# A nanobody against an MmcQ-like protein

Let's begin with the surface our nanobody covers on its target, an MmcQ-like protein from Bacteroidota. Several strands and their neighbouring loops present a mixture of aromatic, aliphatic and charged side chains.

Here is the target: MDIGFFREYCLSKAGTSEETPFDANTLCFKVGGKIFAIIDIELFESVNLKCEPEYAVELREQYSAIVPGFHMNKKHWNTVTFNKGLSDRFVLELVDHSYNLVFQSLPKKVKGTISLS

And here is the starting nanobody: QVQLVESGGGSAQPGGSLRLSCAVSGSGFTIQAMGWFRQAPGKQRELVARINVRNGSVNYADSVKGRFTISRDNGWNTVYLQSNSLKPEDSAVYYCNVGVLDIDDGDSGEYWGQGTQVTVSS

Modelled complex:
């Protein structure tokens, strides 16, 4: 996975922004002000992604590259390691899953605004 | 709710030391960053030191490198600032700062302590 490609993929989604709210190295991708992906810019070894709880458990059982989210709610978040047996396409599908979960959790007014833009 | 309780401020002589503490409590969040900012009269609030919870890396202001050390307890509930070789220029109100994520929706937040005065005599 290339960091430039990953960043552009996340930012291509509707209503998405990026910021470094914790330090200059922790890059957070947000939709409607809510985080759906977190990376470490310098290391770029993994991404934290939101996931449906039952699916998160299935993924962790099937893939060593997927573990409970580091410093996140472990029920709802995974840490997904790049270049550890997962295809880039599959990692991007997990990004889509996270984005959609966070988007659907937004207030109706906020979702409407993003959909119109 | 996030609650911050600062302690350890006060007066010091030049070359002296103080240890600041900030206890973080509450529920519904995970801590992502912890640190200290300061503000002297008539100046903008400035970073002193901040630690990234995810990887343990620390960012120090140039003015305090080699003199100040940030640390934390194993549970990430308390952040400390060991302030050595204090100078009159270090006199300021020191604010604890934490960056958090909401445990359910991942909403980010930033919280500030009430501030603790550090005064280094000239």
């Amino acid at each position: 996975m290339d960091i430039g490609f990953f960043r552009e993929y996340c930012l291509s989604k509707a209503g998405t922004s990026e910021e470094t709210p914790f330090d200059a190295n922790t890059l957070c991708f947000k939709v409607g002000g809510k985080i759906f992906a977190i990376i470490d810019i310098e290391l770029f070894e993994s991404v934290n992604l939101k996931c449906e709880p039952e699916y998160a458990v299935e993924l962790r059982e099937q893939y060593s590259a997927i573990v409970p989210g580091f410093h996140m709610n472990k029920k709802h978040w995974n840490t997904v390691t790049f270049n550890k047996g997962l295809s880039d396409r599959f990692v991007l599908e997990l990004v889509d899953h996270s984005y959609n979960l966070v988007f659907q959790s937004l207030p109706k007014k906020v979702k409407g605004t993003i959909s119109l833009s | 709710q996030v609650q911050l309780v600062e302690s350890g401020g006060g007066s010091a002589q030049p070359g002296g030391s103080l240890r600041l503490s900030c206890a973080v409590s509450g529920s519904g969040f995970t801590i992502q960053a912890m640190g200290w900012f300061r503000q002297a009269p008539g100046k903008q609030r400035e970073l002193v030191a901040r630690i990234n919870v995810r990887n343990g890396s620390v960012n120090y202001a140039d003015s305090v490198k080699g003199r100040f050390t940030i640390s934390r307890d194993n549970g990430w509930n308390t952040v400390y600032l060991q302030s050595n070789s204090l100078k009159p220029e270090d006199s300021a109100v020191y604010y604890c700062n934490v960056g958090v994520l909401d445990i359910d929706d991942g909403d980010s937040g930033e919280y500030w302590g009430q501030g603790t005065q550090v005064t280094v005599s000239s």

Every structure and binding effect you will meet is a computed estimate, and only experiments could confirm it. Numbering runs sequentially along each chain, without an antibody scheme. Mutated residues always belong to the binder, and the partners they touch belong to the target. We compare each candidate with the reference, the best design so far, beginning with the starting nanobody.

## 1. A33M/D107W

Ala33, in CDR1, rests against the target's Phe22, while Asp107, in CDR3, forms a salt bridge with Lys34. With A33M/D107W, predicted binding is essentially unchanged, so we keep the starting design. Met33 still touches Phe22, and Trp107 lies against Gly33 and Lys34. The added packing may offset the lost charge pair.

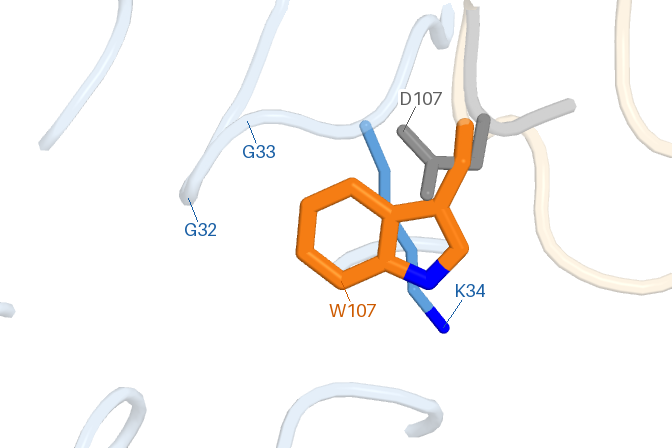
D107W beside target Gly33 and Lys34, with the old side chain gray, the new one orange and target residues blue. The close-ups each come from a single predicted structure, whose polar contacts are dashed; the text goes by what most predictions agree on, which may be fewer bonds.

## 2. Q32I/A33W/N52L/I103Y

Gln32 and Ala33 both contact Phe22, and Gln32 also hydrogen-bonds to the His71 backbone. Asn52, in CDR2, bonds to Asp23 and Thr26, and Ile103 meets Asn73. After these four mutations, predicted binding is reduced. The complex cannot be modelled reliably, so we can only suspect the added bulk or the removal of polar groups.

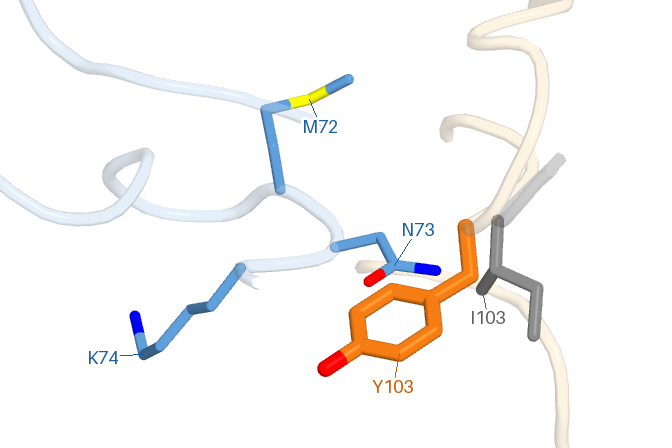
I103Y with target Met72, Asn73 and Lys74.

## 3. N55R/G99R/G106D/S108A

Asn55 hydrogen-bonds to Asp40, and Ser108 to Lys30. Gly99 only grazes Phe22, as Gly106 does Ile35 and Trp77. The predicted effect is strongly positive, and this becomes our reference.

Arg55 now forms salt bridges with Asp40 and Glu42 and leans on Leu43. Arg99 covers Phe22 and bonds to the Pro21 backbone. Asp106 pairs backbone to backbone with Ile35, touches Trp77 and forms a salt bridge with Lys50, while Ala108 settles against Pro21 and Phe22. Complementary charges and new side chains at two glycine sites plausibly help, though we cannot divide the credit.

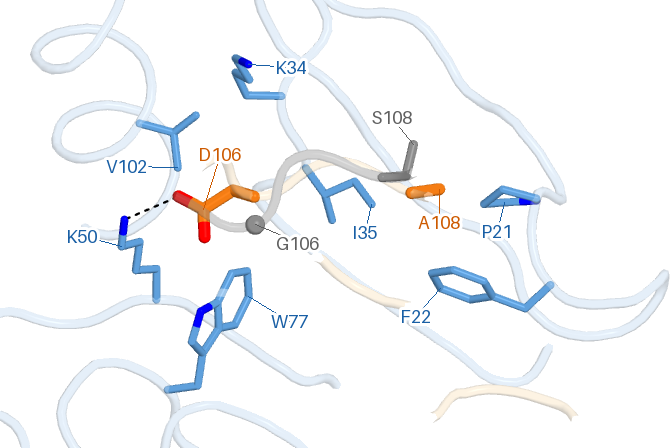
G106D and S108A with target Pro21, Phe22, Ile35, Lys50 and Trp77.

## 4. R55D/I103V/D105E

Arg55 pairs with Asp40 and Glu42, Ile103 touches Asn73, and the Asp105 backbone bonds to Lys34. Here predicted binding is sharply reduced. Val103 and Glu105 preserve their contacts, but Asp55 puts a negative charge near Asp23 and Asp40. Repulsion in place of attraction is the likeliest explanation.

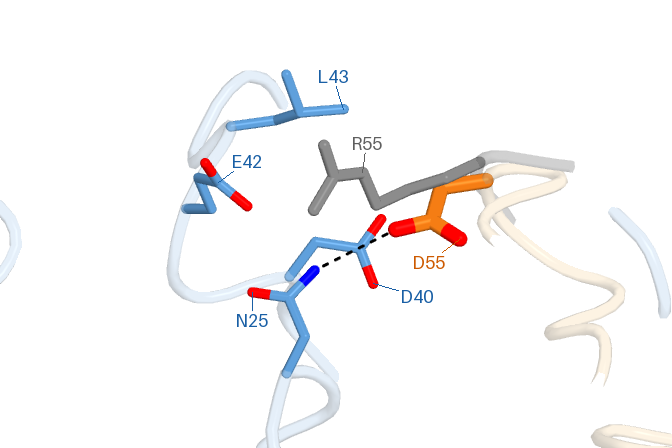
R55D with target Asp40, Glu42 and Leu43.

## 5. R50N/V53L/R99Y

Arg50 merely brushes Phe22 and Asp23, Val53 sits against His71, and Arg99 engages Pro21 and Phe22. The predicted effect is strongly negative. Asn50 stays peripheral, and Leu53 makes a backbone bond to His71. Tyr99 still packs, but loses the hydrogen bond to Pro21. Further along CDR3, the binder's Asp106 loses its backbone pairing with Ile35, suggesting that the loop has shifted.

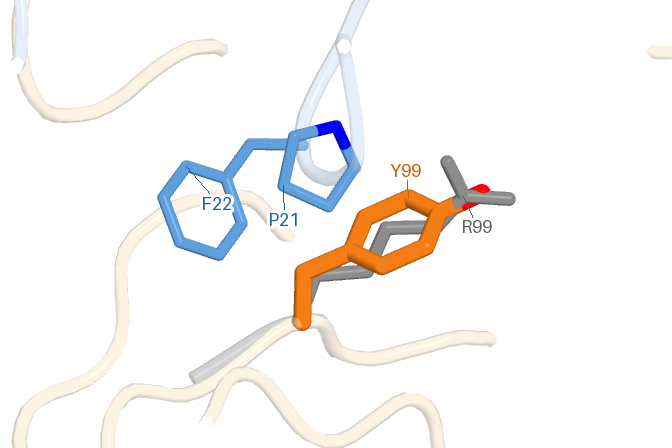
R99Y with target Pro21 and Phe22.

## 6. T30I/R54Q/R55W/R99V

Thr30 bonds to the His71 backbone and touches Met72. The three arginines reach Ile38, the Asp40 region and the Pro21–Phe22 loop, respectively. Predicted binding is greatly reduced, and no trustworthy arrangement emerges. Losing three positive charges beside several target carboxylates may matter, but we have no contacts to check.

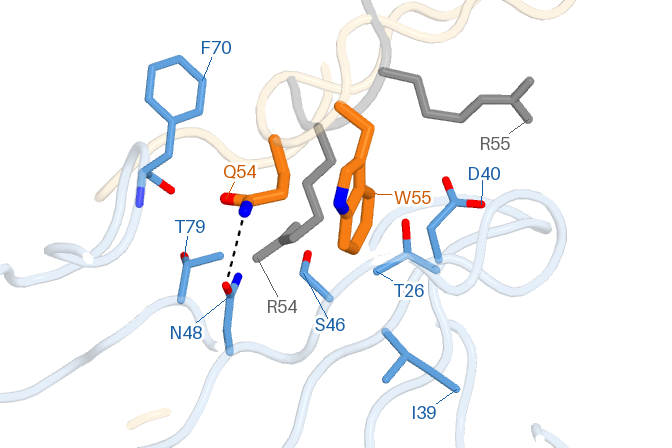
R55W and R54Q with target Thr26, Asp40, Asn48 and Phe70.

## 7. R54M/A108I

Arg54 lies against Ile38, and Ala108 against Pro21 and Phe22. This pair has a large negative predicted effect. Met54 keeps the Ile38 contact, and Ile108 even adds Ile35. However, the binder's Ile31 and Asp105 lose backbone bonds, and its Asp107 loses a salt bridge to Lys30. The branched isoleucine may push its neighbours out of position, although Arg54's lost charge could also count.

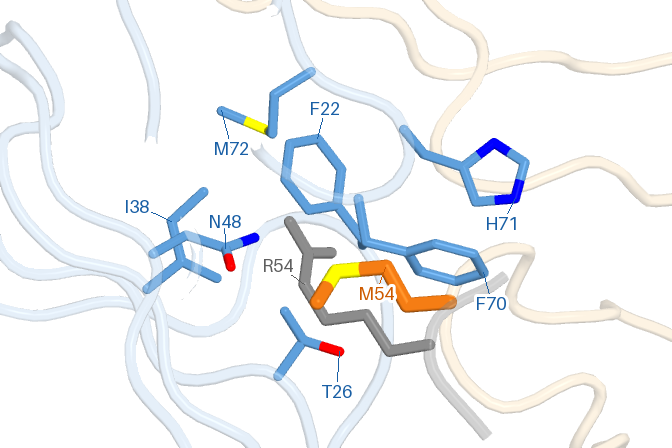
R54M with target Ile38, Asn48 and Phe70.

## 8. R54D/R99G

Now we replace Arg54, over Ile38, and return Arg99, over Phe22, to glycine. Predicted binding is much reduced, with no dependable model of the complex. Glycine cannot supply arginine's packing, and aspartate brings negative charge toward an acidic region; either could be responsible.

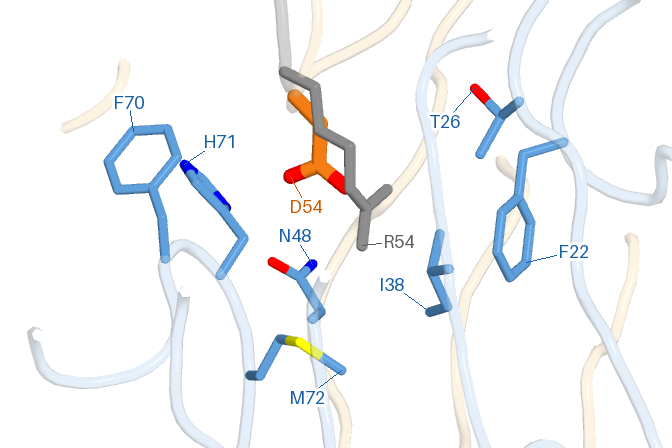
R54D laid onto the reference pose, with target Thr26, Ile38 and Asn48.

## 9. V100Y/A108F

Val100 hardly reaches Phe22, whereas Ala108 sits directly on Pro21 and Phe22. With aromatic rings at both sites, the predicted effect is strongly negative. Tyr100 remains marginal, and Phe108 extends to Glu19. Meanwhile the binder's Thr30 and Ile31 lose their hydrogen bonds to His71. Extra bulk in CDR3 may alter how the whole nanobody sits.

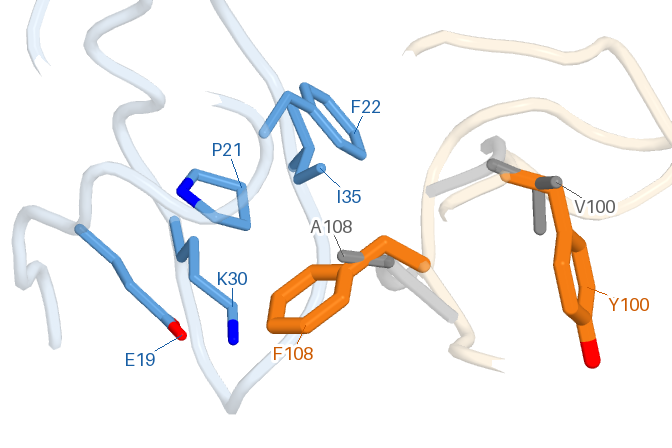
A108F and V100Y with target Glu19, Pro21 and Phe22.

## 10. A33L/R55F

Ala33 contacts Phe22, and Arg55 spans Asp40, Glu42 and Leu43. Predicted binding is substantially reduced. Despite its size, Leu33 only skims Phe22 and Asp23. Phe55 touches Thr26 and Asp40, giving up both the salt bridges and Leu43. Both side chains may simply be the wrong shape for their sites.

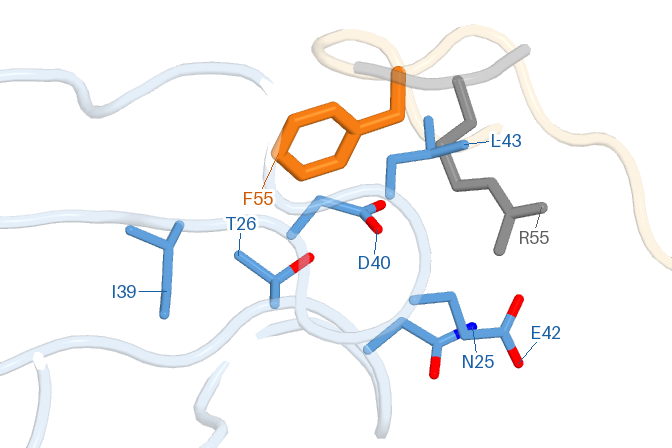
R55F with target Thr26, Asp40, Glu42 and Leu43.

## 11. T30F/R54S/I103V/D106L

Thr30 meets His71 and Met72, Arg54 meets Ile38, Ile103 meets Asn73, and Asp106 pairs with Lys50 and the Ile35 backbone. The predicted effect is large and negative, and the binder's placement is too uncertain to interpret. Leucine cannot form a salt bridge, but that is just one possible cause.

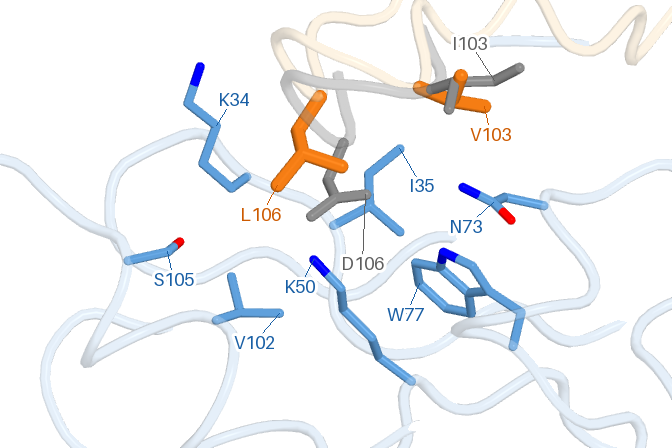
D106L and I103V laid onto the reference pose, with target Ile35, Lys50, Asn73 and Trp77.

## 12. N52K/D106L

Asn52 hydrogen-bonds to Asp23 and Thr26, while Asp106 balances the charge of Lys50. We find predicted binding greatly reduced. Lys52 gains salt bridges to Asp23 and Asp40, though it drops Thr26. Leu106 retains the Ile35 backbone pairing and Trp77 contact but lets go of Lys50. New charge pairs at one site apparently do not make up for what is lost.

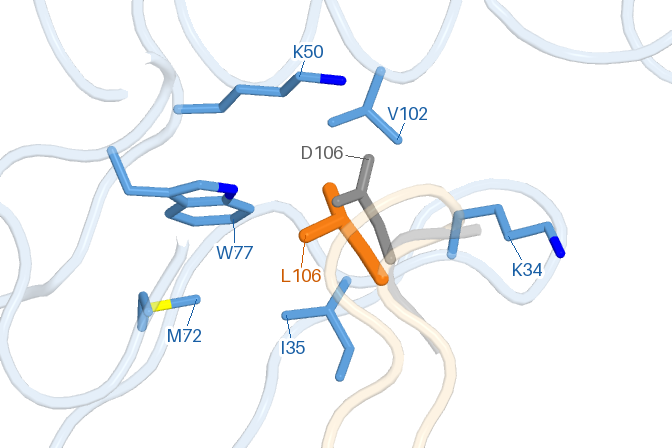
D106L with target Ile35, Lys50 and Trp77.

## 13. R50N/R54S/A108P

Arg50 lies at the fringe of Phe22 and Asp23, Arg54 covers Ile38, and Ala108 touches Pro21 and Phe22. The predicted effect is negative. Asn50 changes little, Ser54 no longer reaches Ile38, and Pro108 adds Ile35. The binder's Asp105 and Asp106 lose their backbone bonds to Lys34 and Ile35, perhaps because proline constrains the loop.

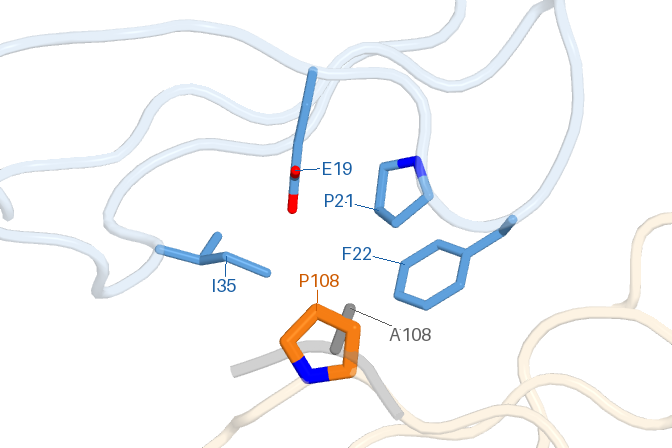
A108P with target Pro21, Phe22 and Ile35.

## 14. V53F/R99K/D105E

Val53 rests on His71, Arg99 engages Pro21 and Phe22, and the Asp105 backbone bonds to Lys34. Predicted binding is reduced. Lys99 reproduces arginine's contacts, Phe53 exchanges packing on His71 for a backbone bond, and Glu105 drifts from Lys34. The binder's Ala33 and Arg55 also lose some packing, but no single cause stands out.

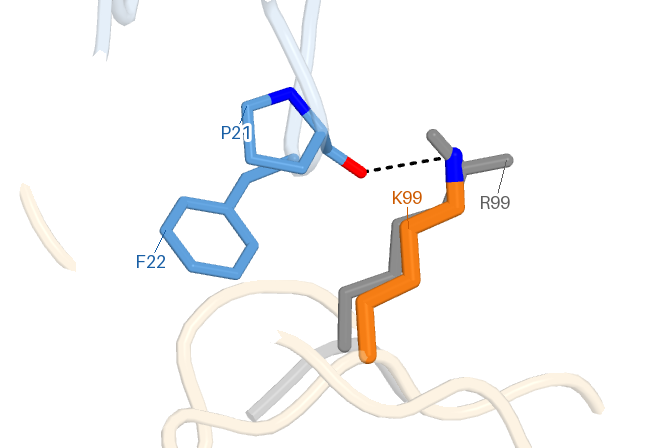
R99K with target Pro21 and Phe22.

## 15. N52E/I103M

Asn52 bonds to Asp23 and Thr26, and Ile103 lies against Asn73. Predicted binding is about unchanged, so the reference stays. Met103 keeps its partner. Glu52 sits near the like-charged Asp23 but finds a hydrogen bond to Asn25, which may compensate. This position seems to tolerate more than its acidic neighbour would suggest.

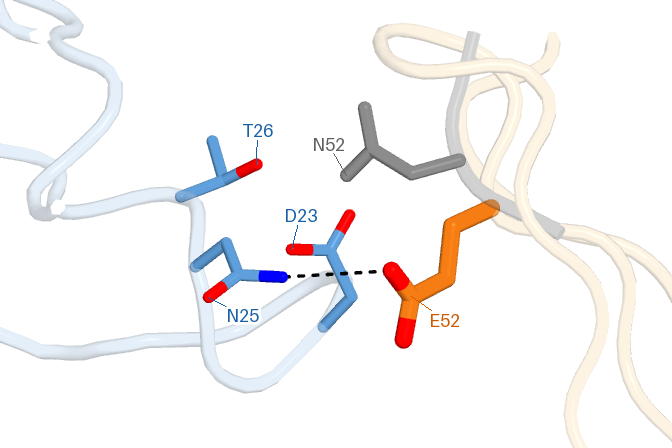
N52E with target Asp23, Asn25 and Thr26.

## 16. Q32M/V53T/D105N

Gln32 touches Phe22 and bonds to the His71 backbone, Val53 contacts His71, and Asp105 makes its backbone bond to Lys34. Predicted binding is improved, and we carry all three mutations forward.

Met32 keeps Phe22 without the hydrogen bond, Thr53 stays on His71, and Asn105 loosens from Lys34. Elsewhere in the binder, Arg99 now bonds to the Phe22 backbone and Leu101 reaches Trp77. Methionine may suit the aromatic ring better than glutamine, but with several hydrogen bonds lost, the contacts explain this only partly.

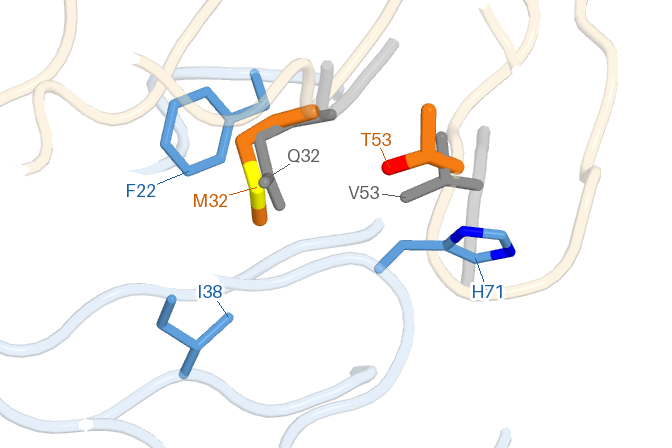
Q32M and V53T with target Phe22, Ile38 and His71.

## 17. R55L/D107T

In this reference, Arg55 lies on Asp40 and Leu43, with salt bridges to Asp40 and Glu45. Asp107 pairs with Lys30. The predicted effect is positive, giving us a new reference.

Leu55 retains the packing on Asp40 and Leu43, while Thr107 only brushes Gly33 and Lys34. All those salt bridges are gone. Exposed charge pairs often contribute little because water competes for them, and leucine may fit against Leu43 as phenylalanine did not. Neither mutation is tested alone.

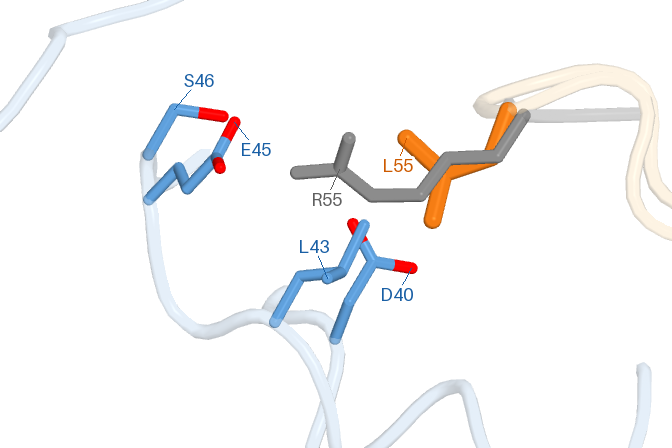
R55L with target Asp40, Leu43 and Glu45.

## 18. A33V/R99K/D106G

Ala33 and Arg99 both touch Phe22, with Arg99 also bonding to its backbone, and Asp106 holds Lys50. Predicted binding is sharply reduced. Val33 and Lys99 still contact Phe22, but the hydrogen bond disappears. Gly106 preserves the backbone pairing with Ile35 and loses Lys50 entirely, suggesting that the pairing alone is insufficient.

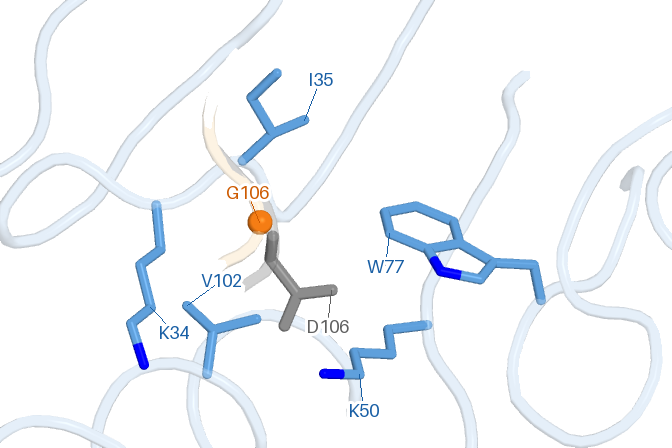
D106G with target Ile35, Lys50 and Trp77.

## 19. A33G/I103V/D106N/T107M

Ala33 touches Phe22, Ile103 touches Asn73, Asp106 pairs with Lys50, and Thr107 skirts Gly33 and Lys34. The predicted effect is strongly negative. Gly33 of the binder has no stable partner, Val103 pulls back from Asn73, and Met107 remains peripheral. Asn106 still reaches Lys50, through a neutral hydrogen bond. Thinner packing and the missing charge probably both contribute.

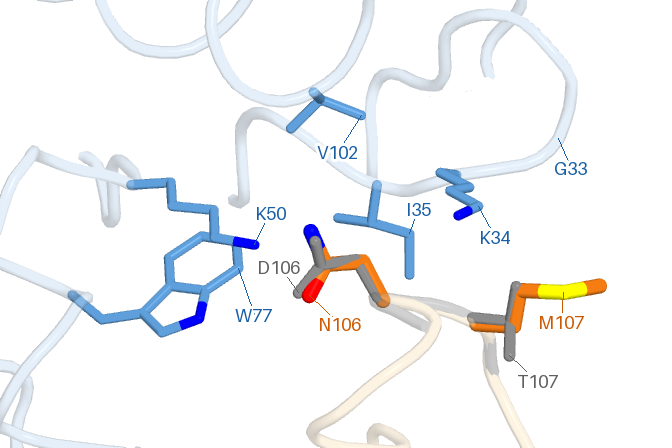
D106N and T107M with target Lys34, Ile35 and Lys50.

## What the target wants

The best design overall is candidate 17, carrying Q32M/V53T/N55L/G99R/D105N/G106D/D107T/S108A relative to the start. Its predicted binding is greatly improved, and its interface is modelled with confidence.

Here is its sequence: QVQLVESGGGSAQPGGSLRLSCAVSGSGFTIMAMGWFRQAPGKQRELVARINTRLGSVNYADSVKGRFTISRDNGWNTVYLQSNSLKPEDSAVYYCNVRVLDIDNDTAGEYWGQGTQVTVSS

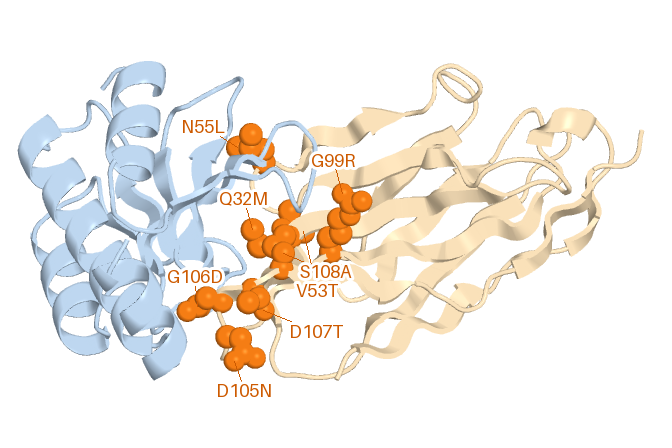
The final complex, with the target pale blue, the binder pale orange and side chains that differ from the start as orange spheres.

Because mutations always come in groups, the preferences at individual positions are inferences. The predictions favor surrounding the target's Phe22 with the binder's Met32, Ala33, Arg99 and Ala108. Arginine at 99 supplies both packing and a bond to the target backbone. Alanine suits 108, where every larger replacement accompanies a decline; position 33 also appears to tolerate flexible methionine.

They also favor aspartate at binder position 106, which combines backbone pairing to the target's Ile35 with a salt bridge to Lys50. Every candidate that replaces this aspartate fares much worse, whereas the charge at 107 looks dispensable.

In CDR2, the predictions favor Arg54 against the target's Ile38 and Asn48, a polar side chain such as Asn52 beside Asp23 and Thr26, and leucine or arginine at 55 against Asp40 and Leu43. The binder's Thr30 and framework Trp76 hold the target's His71, its Leu101 covers Ile35 and Trp77, and its Ile103 meets Asn73.

What the predictions advise against is an acid or aromatic ring at binder position 55, bulk or proline at 108, and giving up Arg54, Arg99 or Asp106.